Designing a minibinder against a phage DUF3806 protein

The target is a DUF3806 domain-containing protein from an uncultured Caudovirales phage.

Target sequence: MTQYTLTDLQKQRTAHCIKVMEQVRDHHADRFDMKEWMKHIYDDDNHVCGTAACFIGWLGLMEEDGWQNLHSMPSYPDTVGQSRYGSNAFTVYMQIDADTAALFAYEDGYPVFQEDDGCDGDVDYMERITPQMVIDKLNHFLQTGEVINHRPDTEVDGDDMTPDV

Starting binder: MKKRKLNATLTVDKDGNAVLDVNGKEVHLKVKDGKVDVESDFELDEDTEQIVDAIIEVVKKNGKIPVADINNFLKDMFDADVEVKV

All structures and outcomes here are computed predictions, and none has been checked by experiment.

Problem: The binder's Asn72 hydrogen-bonds to the backbone of target Ser83 and rests against Arg84, while its Lys75 makes no lasting contact. Does the N72F, K75D variant bind less well than the starting design?

Solution: Yes, it is predicted to bind far less well, with no reliable placement on the target. Phenylalanine cannot supply asparagine's side-chain hydrogen bond, though the charge reversal may also matter. The starting binder remains the working design.

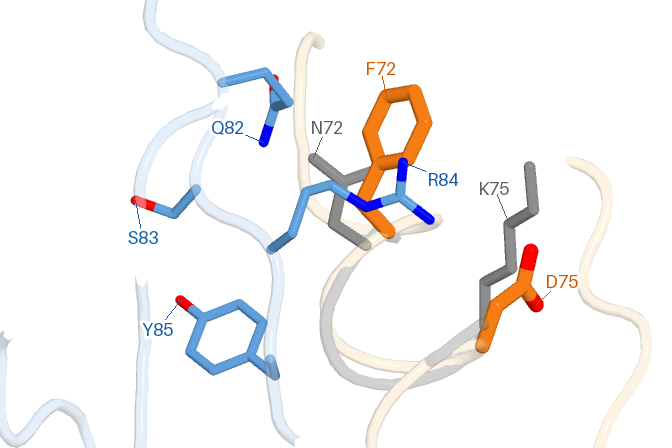
N72F and K75D near target Ser83, Arg84 and Tyr85, with old side chains gray, new ones orange and target residues blue. Dashes in these pictures mark polar contacts in a single prediction; the discussion ignores those that don't recur across predictions.

Problem: Imagine a variant with K3A, Q50M, F73H and M77Y. Binder Lys3 and Gln50 graze target Tyr106 and Met73, respectively. Binder Phe73 and Met77 share target Met73 and Tyr85, the former also touching His71 and the latter Trp37. How would affinity compare?

Solution: Predicted affinity is far lower, and the binding position becomes uncertain. More polar side chains at 73 and 77 probably suit this largely hydrophobic patch poorly.

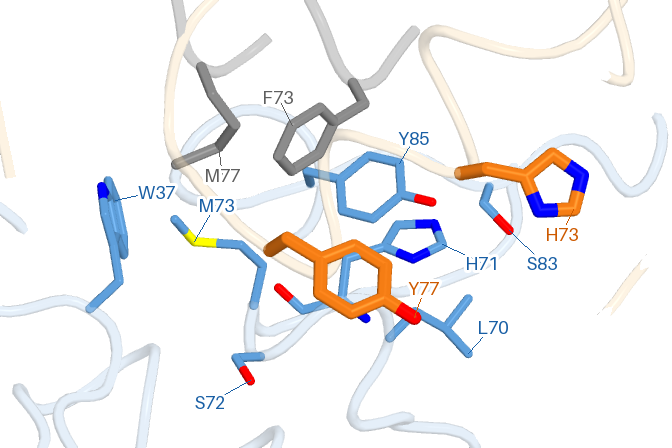
M77Y and F73H, laid onto the earlier design's pose, near target Trp37, His71, Met73 and Tyr85.

Problem: Binder Ala54 touches target His71, Ala68 grazes target Gln82, Phe73 lies against target His71, Met73 and Tyr85, and Lys75 has no regular partner. Where does the A54L, A68E, F73M, K75F variant land relative to the working design?

Solution: Far below it in the predictions, without a dependable complex. Losing the ring at 73 is a plausible cause, but the replacements cannot be separated.

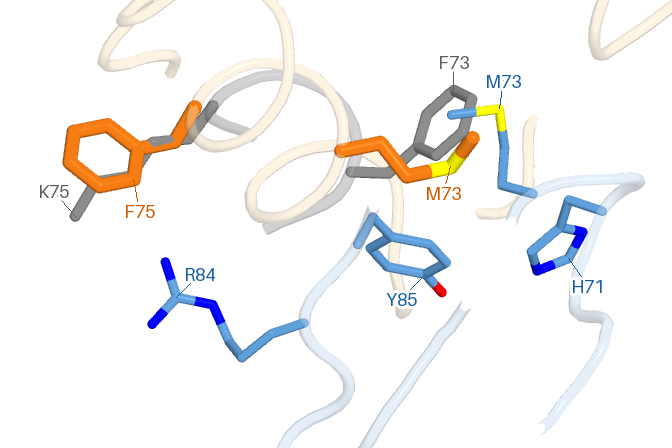
F73M and K75F with target His71, Met73, Arg84 and Tyr85.

Problem: Binder Met1 nestles among target Lys35, Glu36, Trp37, Cys54 and Ala105, its backbone hydrogen-bonding to Met34 and Tyr106. Binder Gln50 and Glu57 skim target Met73 and His71, respectively. If I introduce M1L, Q50E and E57D, does binding go down?

Solution: Yes, predicted binding drops. Leu1 occupies much the same pocket, but a backbone bond to target Lys35 replaces the earlier ones. Contacts at 50 and 57 stay marginal, so the altered fit of the terminus may be responsible.

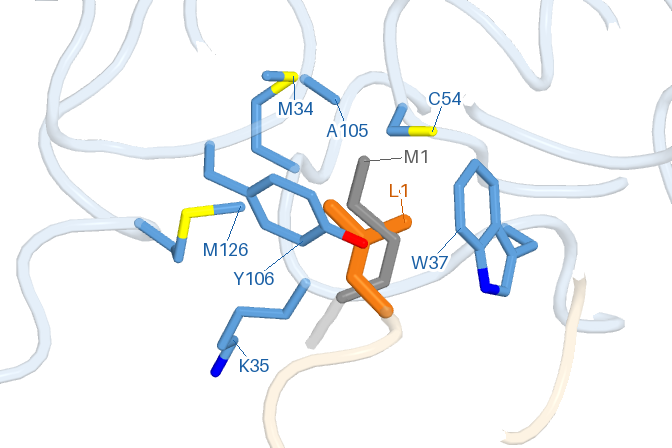
M1L among target Met34, Lys35, Trp37 and Tyr106.

Problem: Binder Met1 sits in the pocket around target Trp37 and Cys54, and binder Lys3 just reaches target Tyr106. Does combining M1P and K3R favor binding or disfavor it?

Solution: The prediction strongly favors it, and this becomes the working design. Pro1 fits against target Glu36, Trp37, Cys54 and Tyr106, and Arg3 leans on that tyrosine. Binder Lys2 gains a backbone hydrogen bond with target Lys35, and Met77 reaches target Gly86, while Asn72 leaves target Arg84. Rigid proline may settle the terminus while arginine covers more of the aromatic ring, though neither is tested alone.

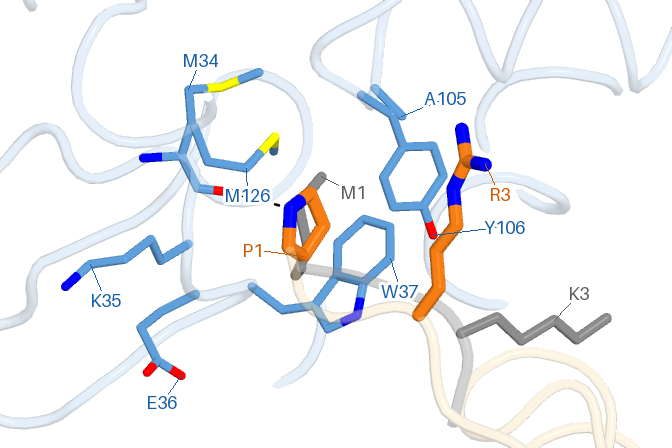
M1P and K3R beside target Lys35, Glu36, Trp37 and Tyr106.

Problem: Binder Lys2 bonds to the backbone of target Lys35, and Ala54 and Phe73 both touch target His71. Binder Asp76 forms a salt bridge with target Arg84 and hydrogen bonds with Asn88 and the Tyr85 backbone. Do K2I, A54Q, F73Y and D76H render the binder less effective?

Solution: Yes, it is modelled as far less effective, and no trustworthy arrangement emerges. One likely cost is the negative charge facing target Arg84.

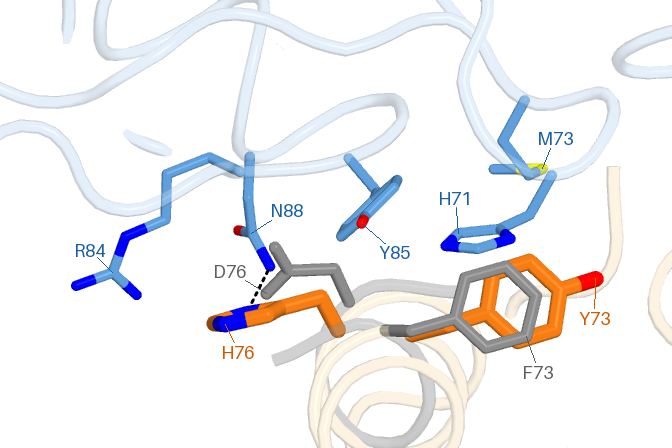
D76H and F73Y near target His71, Arg84, Tyr85 and Asn88.

Problem: Binder Pro1 occupies the target's Trp37 pocket. Binder Ala54 touches target His71, to which Glu57 hydrogen-bonds in the working design. Does the P1V, A54N, E57Y variant bind less well?

Solution: Yes, by a large computed margin. Val1 makes backbone bonds with target Met34 and Lys35, and Asn54 with target His71, but Tyr57 merely rests on that histidine. Binder Lys2 loses its backbone bond, and Asp69 and Phe73 lose contact with target His71. The new bonds apparently fail to offset these losses.

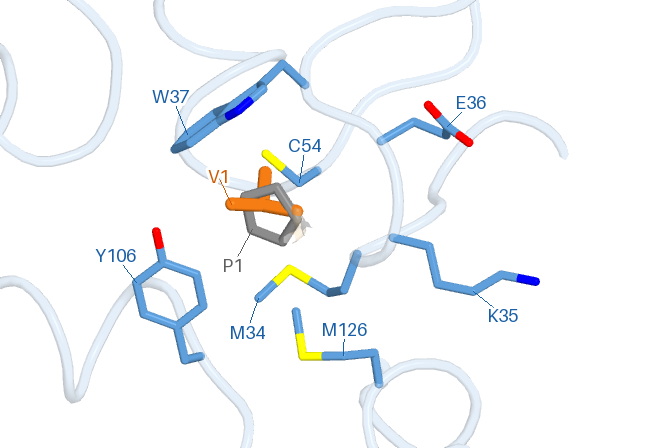
P1V among target Met34, Lys35, Trp37 and Tyr106.

Problem: Imagine a variant with P1A, E57S, D69Y and D76K. Binder Pro1 touches target Trp37, Glu57 bonds to target His71, Asp69 to target His71 and Tyr85, and Asp76 pairs with target Arg84. How would affinity compare?

Solution: Expected affinity is far lower, with no convincing docked position. Removing these acids and placing a lysine opposite target Arg84 probably dismantles the polar network.

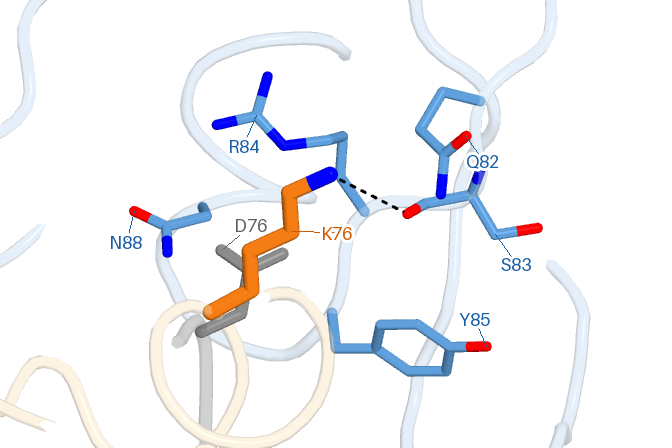
D76K near target Arg84, Tyr85 and Asn88.

Problem: Binder Lys2 shares a backbone bond with target Lys35, and binder Val58 touches target His71. Where does the K2S, V58M variant land?

Solution: It is predicted to be on par, so the working design stays. Ser2 only brushes target Lys35 and Tyr106, while Met58 keeps the histidine contact. Binder Asp69 loses its bond to target His71, which suggests that bond is dispensable.

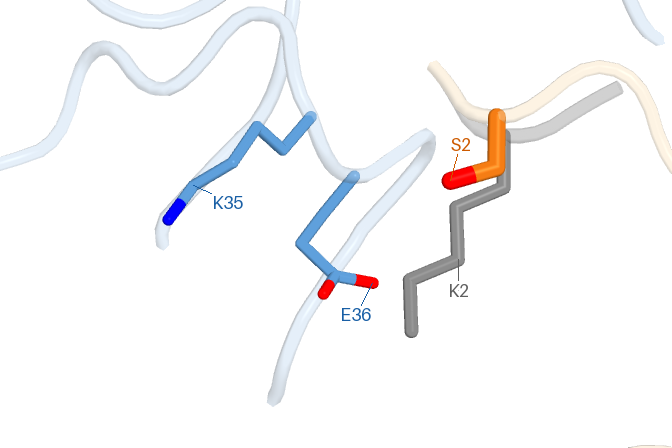
K2S beside target Lys35 and Glu36.

Problem: Binder Asn72 bonds to the backbone of target Ser83, and Asp76 engages target Arg84, Tyr85 and Asn88. If I introduce N72G and D76I, does binding go down?

Solution: Yes, predicted binding drops steeply, and the complex is poorly defined. Neither new residue can make those side-chain bonds, and glycine may also loosen the binder's second helix.

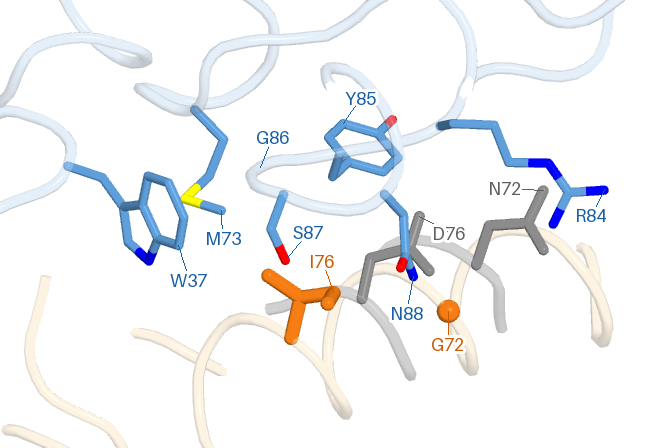
D76I and N72G near target Arg84, Tyr85 and Asn88.

Problem: Binder Glu57 and Asp69 both hydrogen-bond to target His71, the latter also to target Tyr85. Does pairing E57H with D69K favor binding or disfavor it?

Solution: The prediction disfavors it. His57 touches target His71 without a hydrogen bond, and Lys69 finds no stable partner. This area seems to prefer acidic hydrogen-bond acceptors.

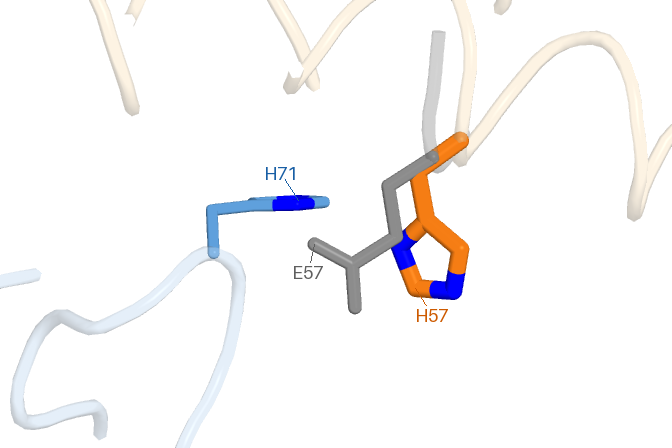
E57H beside target His71.

Problem: Binder Pro1 lies by target Trp37, while binder Glu57, Asp69 and Phe73 surround target His71. Do P1S, E57A, D69S and F73Y render the binder less effective?

Solution: Yes, far less effective by computation, with a placement too uncertain to read contacts from. Weakening the terminal pocket and the histidine site together could explain it.

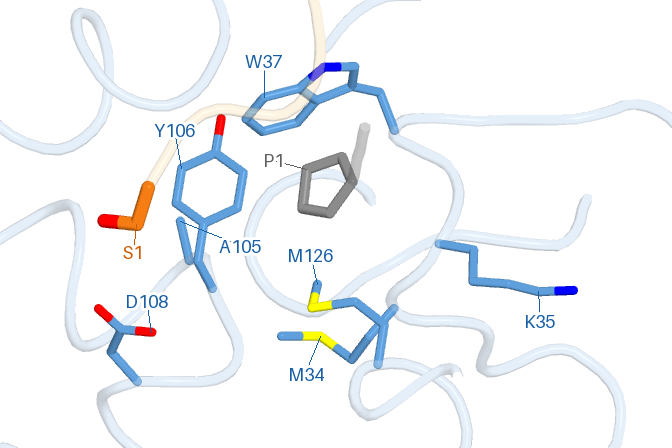
P1S, laid onto the earlier design's pose, near target Met34, Trp37 and Tyr106.

Problem: Binder Glu57 bonds to target His71 and Val58 rests against it, while Asn23 and Lys61 lack consistent target contacts. Does the N23D, E57D, V58M, K61R variant bind less well than the working design?

Solution: No, it is predicted to bind better, and all four replacements are kept. Asp57 bonds to target His71 and Met58 touches it, though Asp69 lets go of it. Arg61 grazes target Leu70 and His71, and Asp23 stays unengaged. The contacts do not clearly explain the gain, and E57D and V58M have each appeared in a variant that did not improve.

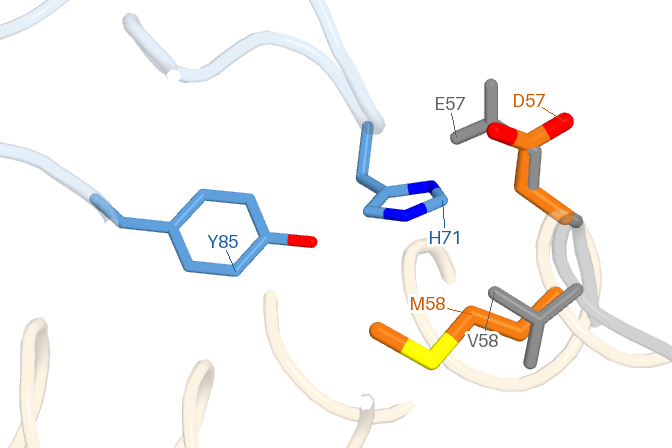
E57D and V58M with target His71 and Tyr85.

Problem: Imagine a variant differing only by A8I in the binder's first strand and L44F in a loop, where neither old residue engages the target. How would affinity compare?

Solution: Modelled affinity is roughly unchanged, and neither replacement is kept. Both new residues remain off the interface, probably explaining the indifference, although binder Glu46 approaches the like-charged target Glu36 and Ala54 leaves target His71.

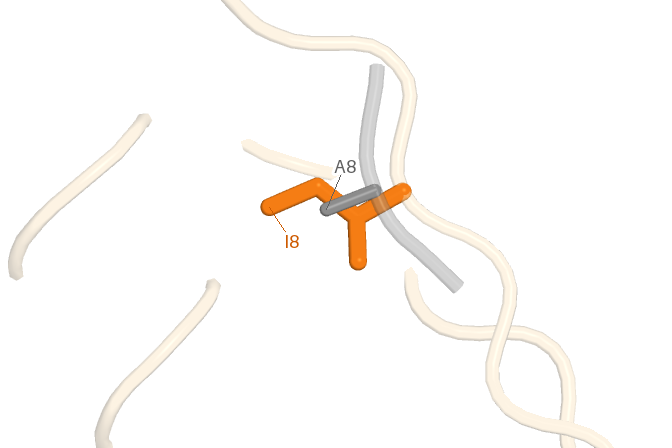
A8I, with no target residue close enough to be drawn.

Problem: Binder Gln50 now lies against target Met73, while binder loop residues Asp79 and Ala80 have no persistent contacts. Where does the Q50M, D79G, A80P variant land relative to the working design?

Solution: Above it in the predictions, so these replacements are carried forward. Met50 keeps the contact with target Met73, and Pro1 picks up target Glu36 again. A nonpolar neighbor may suit that methionine better, but the loop changes could contribute too.

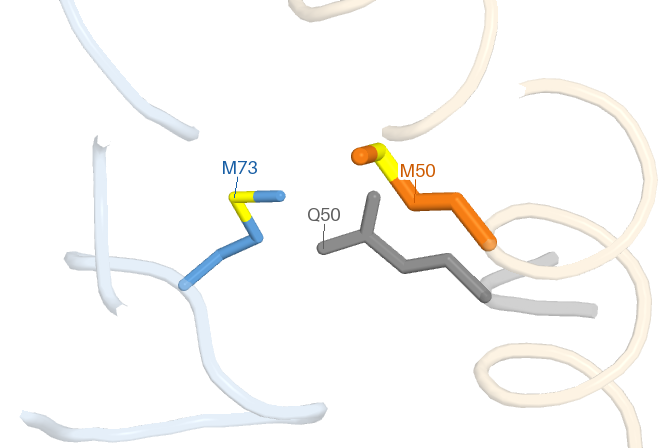
Q50M beside target Met73.

This last variant is the best overall and is predicted to bind far better than the start. It carries M1P, K3R, N23D, Q50M, E57D, V58M, K61R, D79G and A80P.

Final binder: PKRRKLNATLTVDKDGNAVLDVDGKEVHLKVKDGKVDVESDFELDEDTEMIVDAIIDMVKRNGKIPVADINNFLKDMFGPDVEVKV

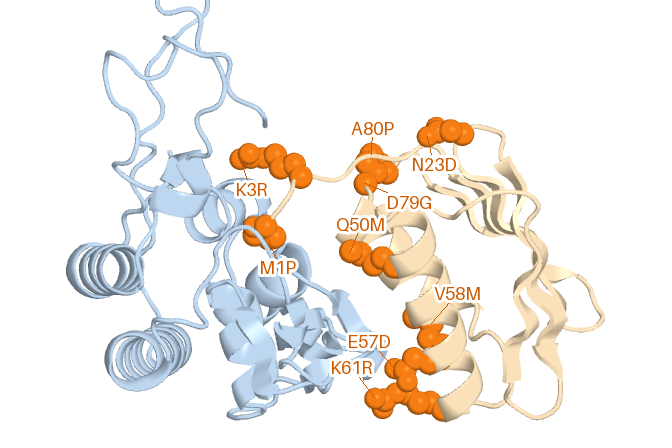
The whole final complex, with the target pale blue, the binder pale orange and side chains that differ from the start as orange spheres.

Because replacements always come in groups, preferences at single positions are inferences. At the binder's N-terminus, the predictions favor Pro1 in the target's Trp37 pocket and Arg3 against target Tyr106. In the final model, that arginine also forms salt bridges with target Glu107 and Asp108, despite nearby Arg151. On the first helix, they favor nonpolar Met50 against target Met73, with an acid at 57 and valine or methionine at 58 beside target His71.

On the second helix, they favor keeping hydrophobic Phe73 and Met77 over target Met73 and Tyr85, Asp69 bonded to target Tyr85, Asn72 bonded to the backbone of target Ser83, and Asp76 paired with target Arg84 and Asn88. They disfavor combinations that remove the acids at 57, 69 or 76, or that replace Pro1, Asn72, Phe73 or Met77.